# Reshaping a nanobody against a Streptomyces DUF5133 protein

The target, a DUF5133 domain-containing protein from Streptomyces: MEIANARSPQPPSPPPPGTLLPAPDVLRGHLHHLRAVRRRTLAAPDDPALRAALEDAAYTLCVLMGQRNTHSALIAAEERVAAHRLPPYAAPDGPA

The starting binder, a nanobody: EVQLVESGGGLVQAGGSLRLFCAASGFNLGRTLFAWLRQAPGKRREWVAYIFRDIPLGYADSVRDRFTISRDNAKNTVSLQMNSLKPEDTAIYFCAAKELGLANIGKLYENFDHWGQGTQVTVSS

Predicted complex (target, then binder):
């Protein structure tokens, strides 16, 4: 790798913390996805694909909210969405 | 060995569009945060957009509503669709990556571990 032999690029200054936060509509969409996967997993608890999808959605929410556990991430996400006035939710696969 | 290779840069007229691609190899894509950053001549490098998995985390205010970050997990690529380009978007654009674990999730705004070589975007008046 040429960087290791010549010079490593200097890391940029980190962005201000507020500019990293997900847009509220993106976050709301992920919350709807997480809730849908959770409902399906409760209805079919032995389905390993649904369990994997639920774990994946929960981990993603933790990353989005900068929280180490799903419960804290969910509370933080719900508070952020509630603090913004969004249009009524429309599912991504609506008629087009 | 991990590697990031940018492509898709070039010269475009103001108001035009470009799509940048970042080929990412050797990464655990499910645990890696990707970003586009840019550096204009004589200026500090600034962030443009971040993505985790297929979810955009955010955009710089100067590009919001004009740029879209996306990820194609099947092709191990991160893309940046740039519409309504302005001369002030002229810069070298870099793809960057950070491997995440639960212990460092609260440090999303910290420095990235890996960088590509960059691709030049020039927007003429």
């Amino acid at each position: 790798m040429e960087i290791a032999n010549a010079r490593s690029p200097q890391p940029p200054s980190p962005p201000p913390p507020g500019t990293l936060l997900p847009a509220p509509d993106v976050l709301r969409g992920h919350l709807h996805h997480l809730r849908a996967v959770r409902r399906r997993t409760l209805a079919a608890p032995d389905d390993p694909a649904l369990r994997a999808a639920l774990e994946d959605a929960a981990y993603t929410l933790c990353v989005l909210m900068g929280q180490r556990n799903t419960h804290s991430a969910l509370i933080a996400a719900e508070e952020r969405v509630a603090a913004h006035r969004l249009p009524p939710y429309a599912a991504p696969d609506g008629p087009a | 060995e991990v590697q990031l290779v940018e492509s898709g840069g070039g010269l475009v007229q103001a108001g035009g569009s470009l799509r940048l691609f970042c080929a990412a190899s050797g990464f655990n894509l499910g645990r890696t945060l990707f970003a586009w950053l840019r550096q204009a001549p004589g200026k500090r490098r600034e962030w443009v957009a971040y993505i985790f998995r297929d979810i955009p985390l955010g955009y710089a205010d100067s590009v919001r509503d004009r740029f879209t970050i996306s990820r194609d997990n099947a092709k191990n690529t991160v893309s940046l669709q740039m519409n309504s380009l302005k001369p002030e978007d002229t810069a070298i654009y870099f793809c960057a990556a950070k491997e995440l674990g639960l212990a460092n999730i609260g440090k999303l705004y910290e420095n990235f571990d890996h960088w590509g070589q960059g691709t030049q975007v020039t927007v003429s008046s």

The site had two main parts. A target helix presented Asp56, Tyr59, Thr60, Val63 and Leu64 to the nanobody's CDR2 and CDR3 loops before giving way to a loop at Gly66. A proline-rich stretch of the target, from Gln10 to Pro22, met both these CDRs and the framework.

All structures and binding effects here were predicted by a model, so experiments might tell a different story. Every substitution was made in the binder, starting from the best design so far, called the baseline. Numbering runs sequentially along each chain and follows no antibody scheme.

## 1. Leu100 to Trp

Leu100, in CDR3, rested against target Val63. With tryptophan in its place, computed binding was about unchanged, and the baseline stayed. The ring still met Val63, but the binder shifted, adding a contact through its Leu102 while losing others in the framework and CDR2. Those changes may have cancelled out.

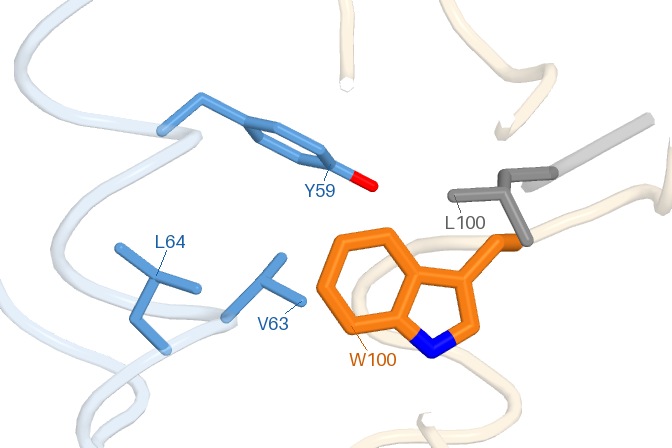
Leu100 to Trp near target Tyr59, Val63 and Leu64, with the old side chain gray, the new one orange and target residues blue. Only one of the repeated predictions is pictured each time, with dashes for its possible hydrogen bonds; the text follows the consensus of the predictions, so the two can differ.

## 2. Tyr109 to Glu and Asn111 to Tyr

In CDR3, Tyr109 lay against target Pro14 and Leu20, while Asn111 grazed Pro11, Pro12 and Pro14. The mutant scored level with the baseline and was set aside. Glu109 only brushed Leu20, and Tyr111 found no lasting partner, suggesting that this corner contributed little in the starting pose.

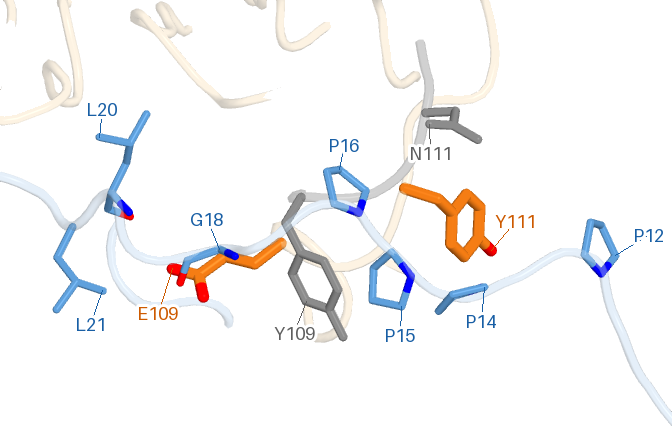
Tyr109 to Glu and Asn111 to Tyr beside target Pro12, Pro14, Pro15 and Leu20.

## 3. Arg53 to Phe and Asn111 to Met

Arg53, in CDR2, formed a salt bridge with target Asp56 and hydrogen bonds to its backbone and to Thr60. Asn111 skimmed the target's prolines. This pair was predicted to bind more weakly. No reliable pose emerged, so the new contacts are unknown, though phenylalanine's inability to replace those polar bonds is a plausible cause.

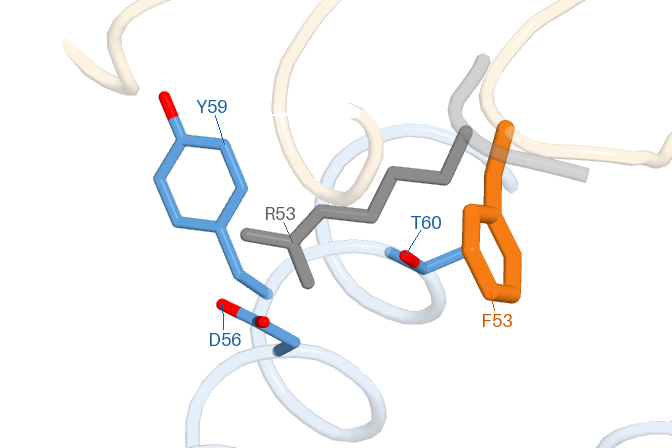
Arg53 to Phe with target Asp56, Tyr59 and Thr60.

## 4. Arg53 to Lys and Gly106 to Glu

Arg53, the partner of target Asp56 and Thr60, now became lysine, while CDR3's Gly106, in faint contact with target Gly66, became glutamate. The modelled interface improved, and this mutant became the baseline.

In a shifted pose, Lys53 kept the salt bridge to Asp56 and the hydrogen bond to Thr60, and Glu106 formed a salt bridge with target Arg68. That second charge pair is an appealing explanation, although neither substitution was tested alone.

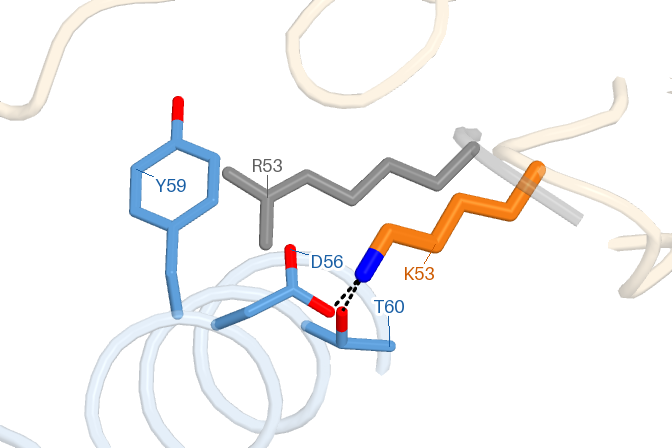
Arg53 to Lys with target Asp56, Tyr59 and Thr60.

## 5. Leu108 to Arg

Leu108, in CDR3, made a hydrophobic contact with target Val63. When it became arginine, computed binding went up sharply, and the substitution was carried forward.

The binder resettled with Arg108 lying against target Val63 and Gly66 and hydrogen bonding to the backbone of Val63 and Leu64. These residues sit in the helix's last turn, where carbonyl oxygens lack their usual helical partners. Arginine probably capped that end, offering both hydrogen bond donors and a positive charge suited to the helix dipole.

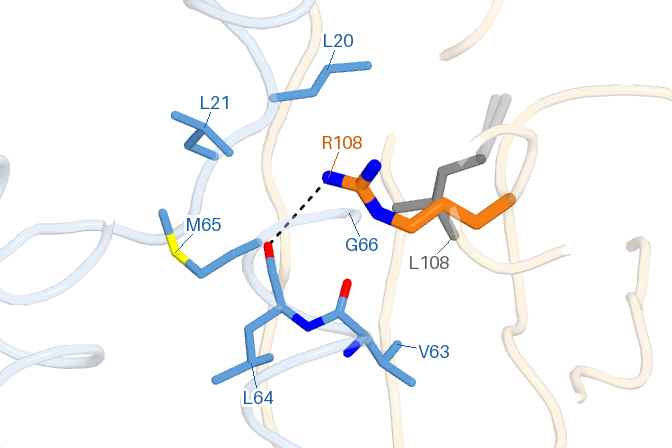
Leu108 to Arg among target Leu20, Val63, Leu64 and Gly66.

## 6. Arg108 to Ala and Tyr109 to Trp

Arg108 held the end of the target helix, while Tyr109 by now touched target Pro15 and Leu20 and hydrogen bonded to the Leu20 backbone. The double mutant scored far below the baseline. The pose moved, Ala108 had no stable contact, and Trp109 merely grazed target Pro14 and Pro15. Losing the backbone bonds at both positions was the likely cost.

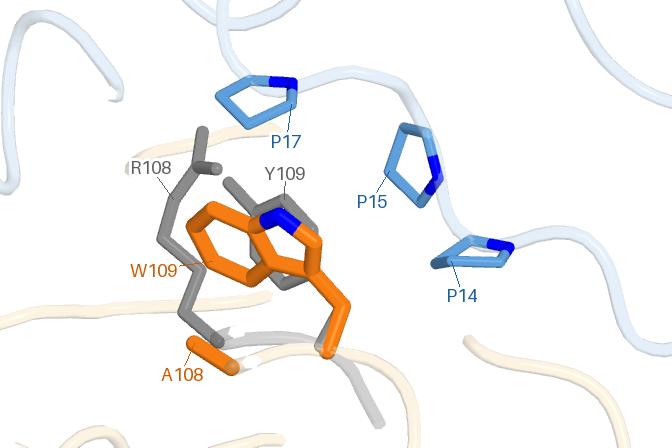
Arg108 to Ala and Tyr109 to Trp near target Pro14, Pro15 and Pro17, with the old binder laid onto the new pose.

## 7. Arg108 to Tyr

Here only Arg108, bonded to the backbone of target Val63 and Leu64, was replaced. The modelled interaction got much weaker. Tyr108 made just a glancing contact with target Leu20. This isolated the importance of the arginine, and suggested that bulk and a hydroxyl group cannot stand in for its flexible reach and charged tip.

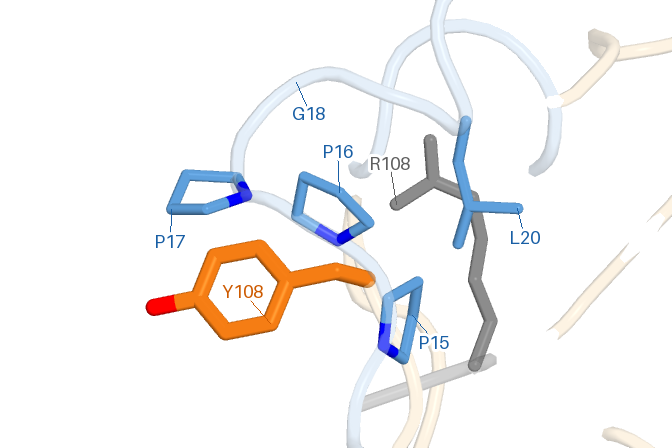
Arg108 to Tyr near target Pro15, Pro17 and Leu20, with the old binder superimposed on the new pose.

## 8. Tyr50 to Lys and Phe52 to Tyr

In CDR2, Tyr50 leaned on target Leu20, and Phe52 covered Tyr59, Thr60 and Val63 on the target helix. Changing both made the modelled interface deteriorate badly. Lys50 made no consistent contact, and Tyr52 kept Thr60 and Val63 but lost Tyr59. Both substitutions added polarity against a largely nonpolar surface, so either could have been responsible.

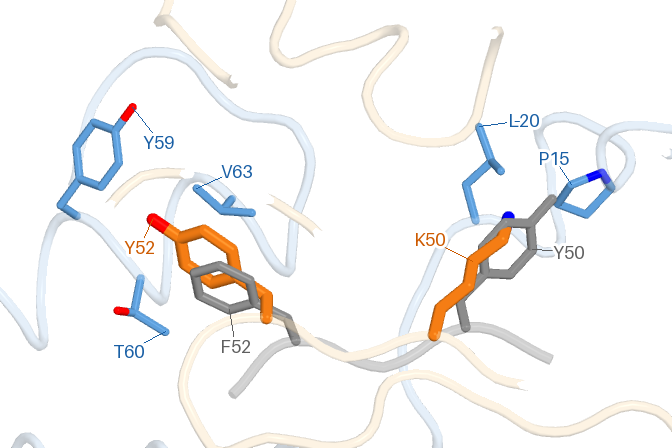
Tyr50 to Lys and Phe52 to Tyr with target Leu20, Tyr59, Thr60 and Val63.

## 9. Lys53 to Asn and Arg108 to Trp

Lys53 engaged target Asp56 and Thr60, and Arg108 bonded to the far end of the same helix. Computed binding went down steeply. Asn53 scarcely reached Thr60, and Trp108 settled on target Leu20. In the shifted pose, binder Arg31 took over the salt bridge to Asp56, but that was apparently too little to offset losing two polar anchors.

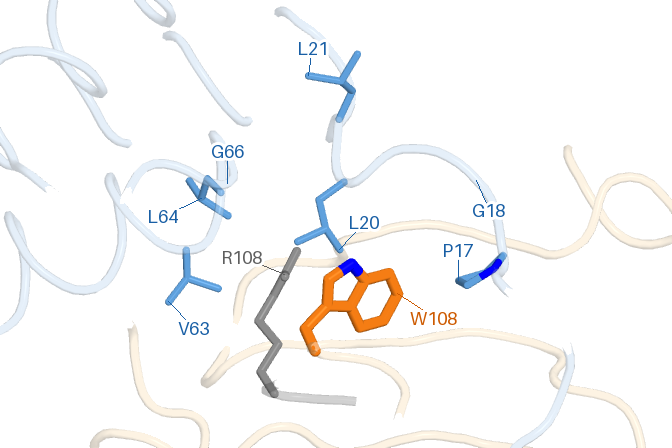
Arg108 to Trp among target Leu20, Val63, Leu64 and Gly66.

## 10. Gly30 to Phe and Tyr50 to Leu

Gly30, in CDR1, lightly touched target Tyr59, and Tyr50 sat against target Leu20. Predicted binding held roughly steady, so the baseline was retained. Phe30 only skimmed target Asp56 and Tyr59, while Leu50 found target Pro16. Position 50 thus seemed able to accept another hydrophobic side chain.

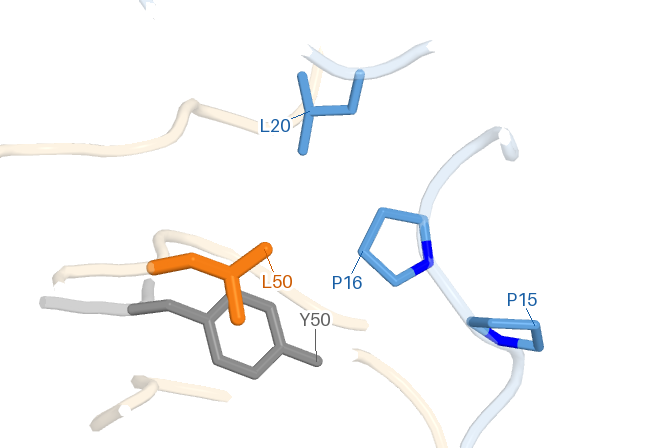
Tyr50 to Leu beside target Pro15, Pro16 and Leu20.

## 11. Phe52 to Glu and Gly58 to Val

Phe52 spanned target Tyr59, Thr60 and Val63, and Gly58, also in CDR2, just reached target Leu20. This mutant was predicted to bind far more weakly.

Glu52 hydrogen bonded to Thr60 but gave up the ring's packing. Val58 met Leu20, while binder Tyr50 lost it and Arg108 lost its bond to target Leu64. A charge on the hydrophobic helix face probably hurt, though the valine may also have displaced Tyr50.

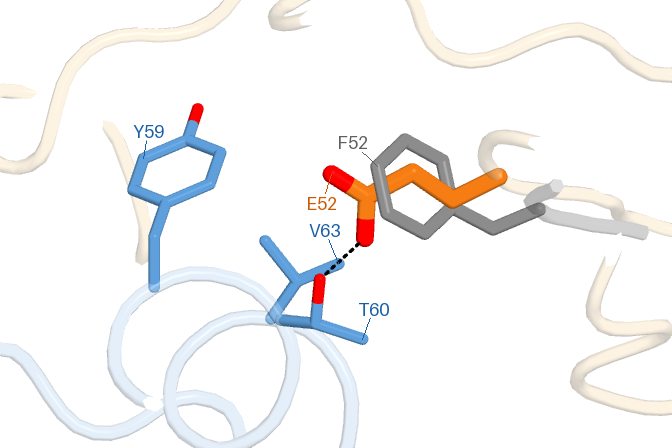
Phe52 to Glu with target Tyr59, Thr60 and Val63.

## 12. Leu57 to Phe and Glu110 to Ile

Leu57, in CDR2, contacted target Leu64, whereas Glu110, in CDR3, had no regular partner. The modelled interaction got weaker. The binder moved so that Phe57 lay against target His30, His33 and Ala57, with a backbone hydrogen bond to His30, and Ile110 took up Leu64. These added contacts do not explain the decline; the new pose may have fitted less well overall.

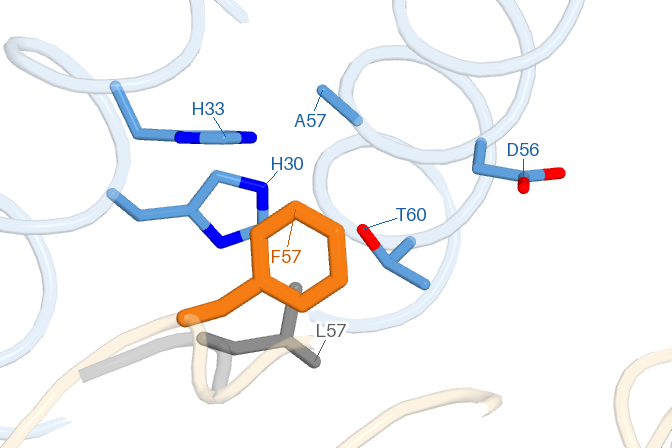
Leu57 to Phe near target His30, His33 and Ala57, with the old binder overlaid on the new pose.

## 13. Ile105 to Val and Arg108 to Ala

Ile105, in CDR3, nestled among target Tyr59, Cys62, Val63, Gly66 and Gln67, and Arg108 bonded to the helix end. Shortening both sent computed binding far down. In an altered pose, Val105 touched target Val63, Gln67 and Arg68, while Ala108 again made no lasting contact. Losing the arginine could account for this alone, leaving the valine's effect uncertain.

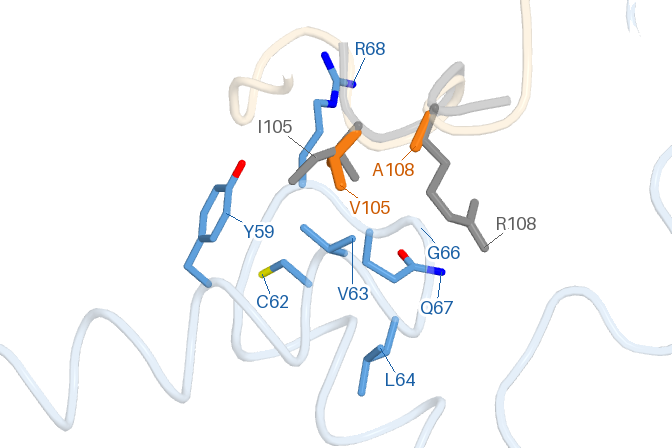
Ile105 to Val and Arg108 to Ala with target Tyr59, Cys62, Val63, Gly66 and Arg68.

## 14. Leu102 to Asp and Ile105 to Tyr

Leu102, in CDR3, rested on target Tyr59 and used its backbone to hydrogen bond with target Arg68. Ile105 fitted against the helix end. The modelled interface deteriorated severely.

Asp102 hardly met Tyr59, and Tyr105 only brushed target Gln67 and Arg68. Binder Arg108 also lost its hold on target Leu64 and Gly66. Perhaps tyrosine was too bulky and disturbed the cap, though the aspartate may have contributed.

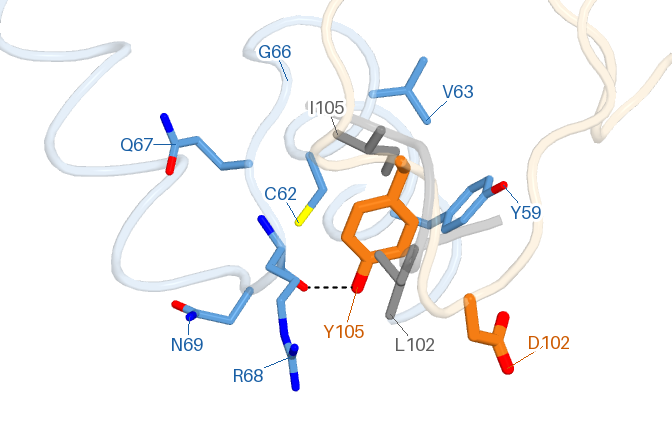
Leu102 to Asp and Ile105 to Tyr with target Tyr59, Val63, Gln67 and Arg68.

## 15. Pro56 to Val and Leu100 to Ile

Pro56, in CDR2, grazed target Pro22. Leu100 touched target Val63, and its backbone hydrogen bonded to target Tyr59. The mutant scored above the baseline and replaced it. Ile100 kept both interactions, and Val56 lightly touched target Pro22 and Val26. Such similar contacts leave the gain unexplained, though removing a proline might have relaxed CDR2.

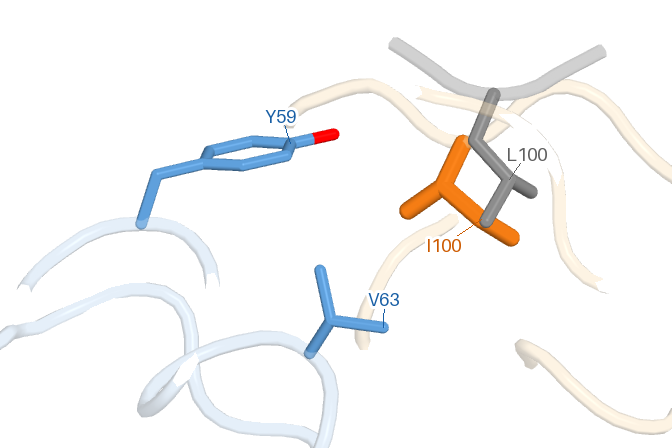
Leu100 to Ile beside target Tyr59 and Val63.

## 16. Ile100 to Leu and Leu102 to Asn

Ile100, in contact with target Tyr59 and Val63, reverted to leucine, and Leu102, whose backbone bonded to target Arg68, became asparagine. Computed binding hardly moved, and the baseline stood. Leu100 made the same contacts, while Asn102 lay against Arg68. This hints that Val56 drove the previous gain, although Asn102 could have masked a cost of the reversion.

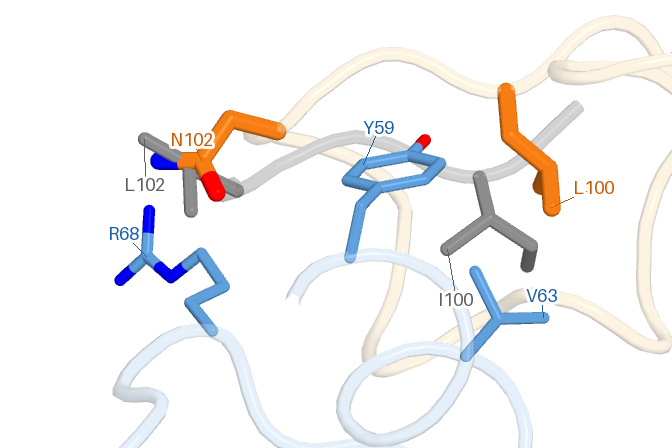
Ile100 to Leu and Leu102 to Asn with target Tyr59, Val63 and Arg68.

## What this target wants from a binder

The best design was mutant 15: EVQLVESGGGLVQAGGSLRLFCAASGFNLGRTLFAWLRQAPGKRREWVAYIFKDIVLGYADSVRDRFTISRDNAKNTVSLQMNSLKPEDTAIYFCAAKEIGLANIEKRYENFDHWGQGTQVTVSS

It carried Arg53 to Lys, Pro56 to Val, Leu100 to Ile, Gly106 to Glu and Leu108 to Arg. It scored far above the start, with a confidently predicted interface.

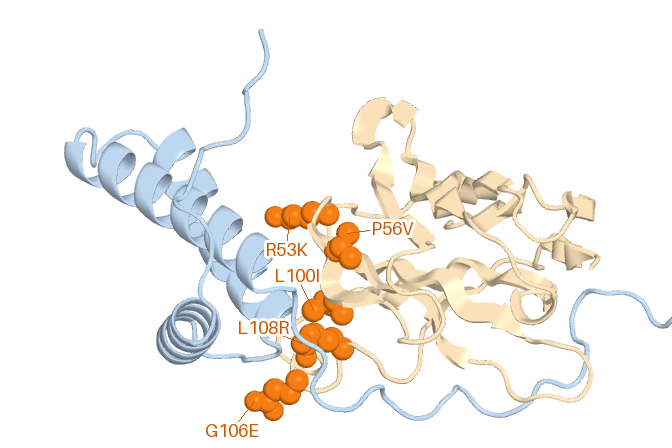
The final complex, with the target pale blue, the binder pale orange and side chains that differ from the start as orange spheres.

Above all, the predictions favored arginine at binder position 108, which in the final model bonded to the backbone of target Leu20, Val63 and Leu64. They also favored complementary charges: a positive side chain at 53 for target Asp56 and, probably, glutamate at 106 beside target Arg68.

Between those anchors, the preferred surface was hydrophobic, with binder Phe52, Ile105 and a residue such as isoleucine or leucine at 100 gathered around target Val63. Binder Trp47, Tyr50 and Tyr109 covered target Leu20, and Val56 may have helped at the edge.

The predictions argued most clearly against replacing Arg108. With less certainty, since these substitutions came in pairs, they also disfavored a neutral residue at 53, charges at 50 or 52, and aromatic bulk at 57 or 105.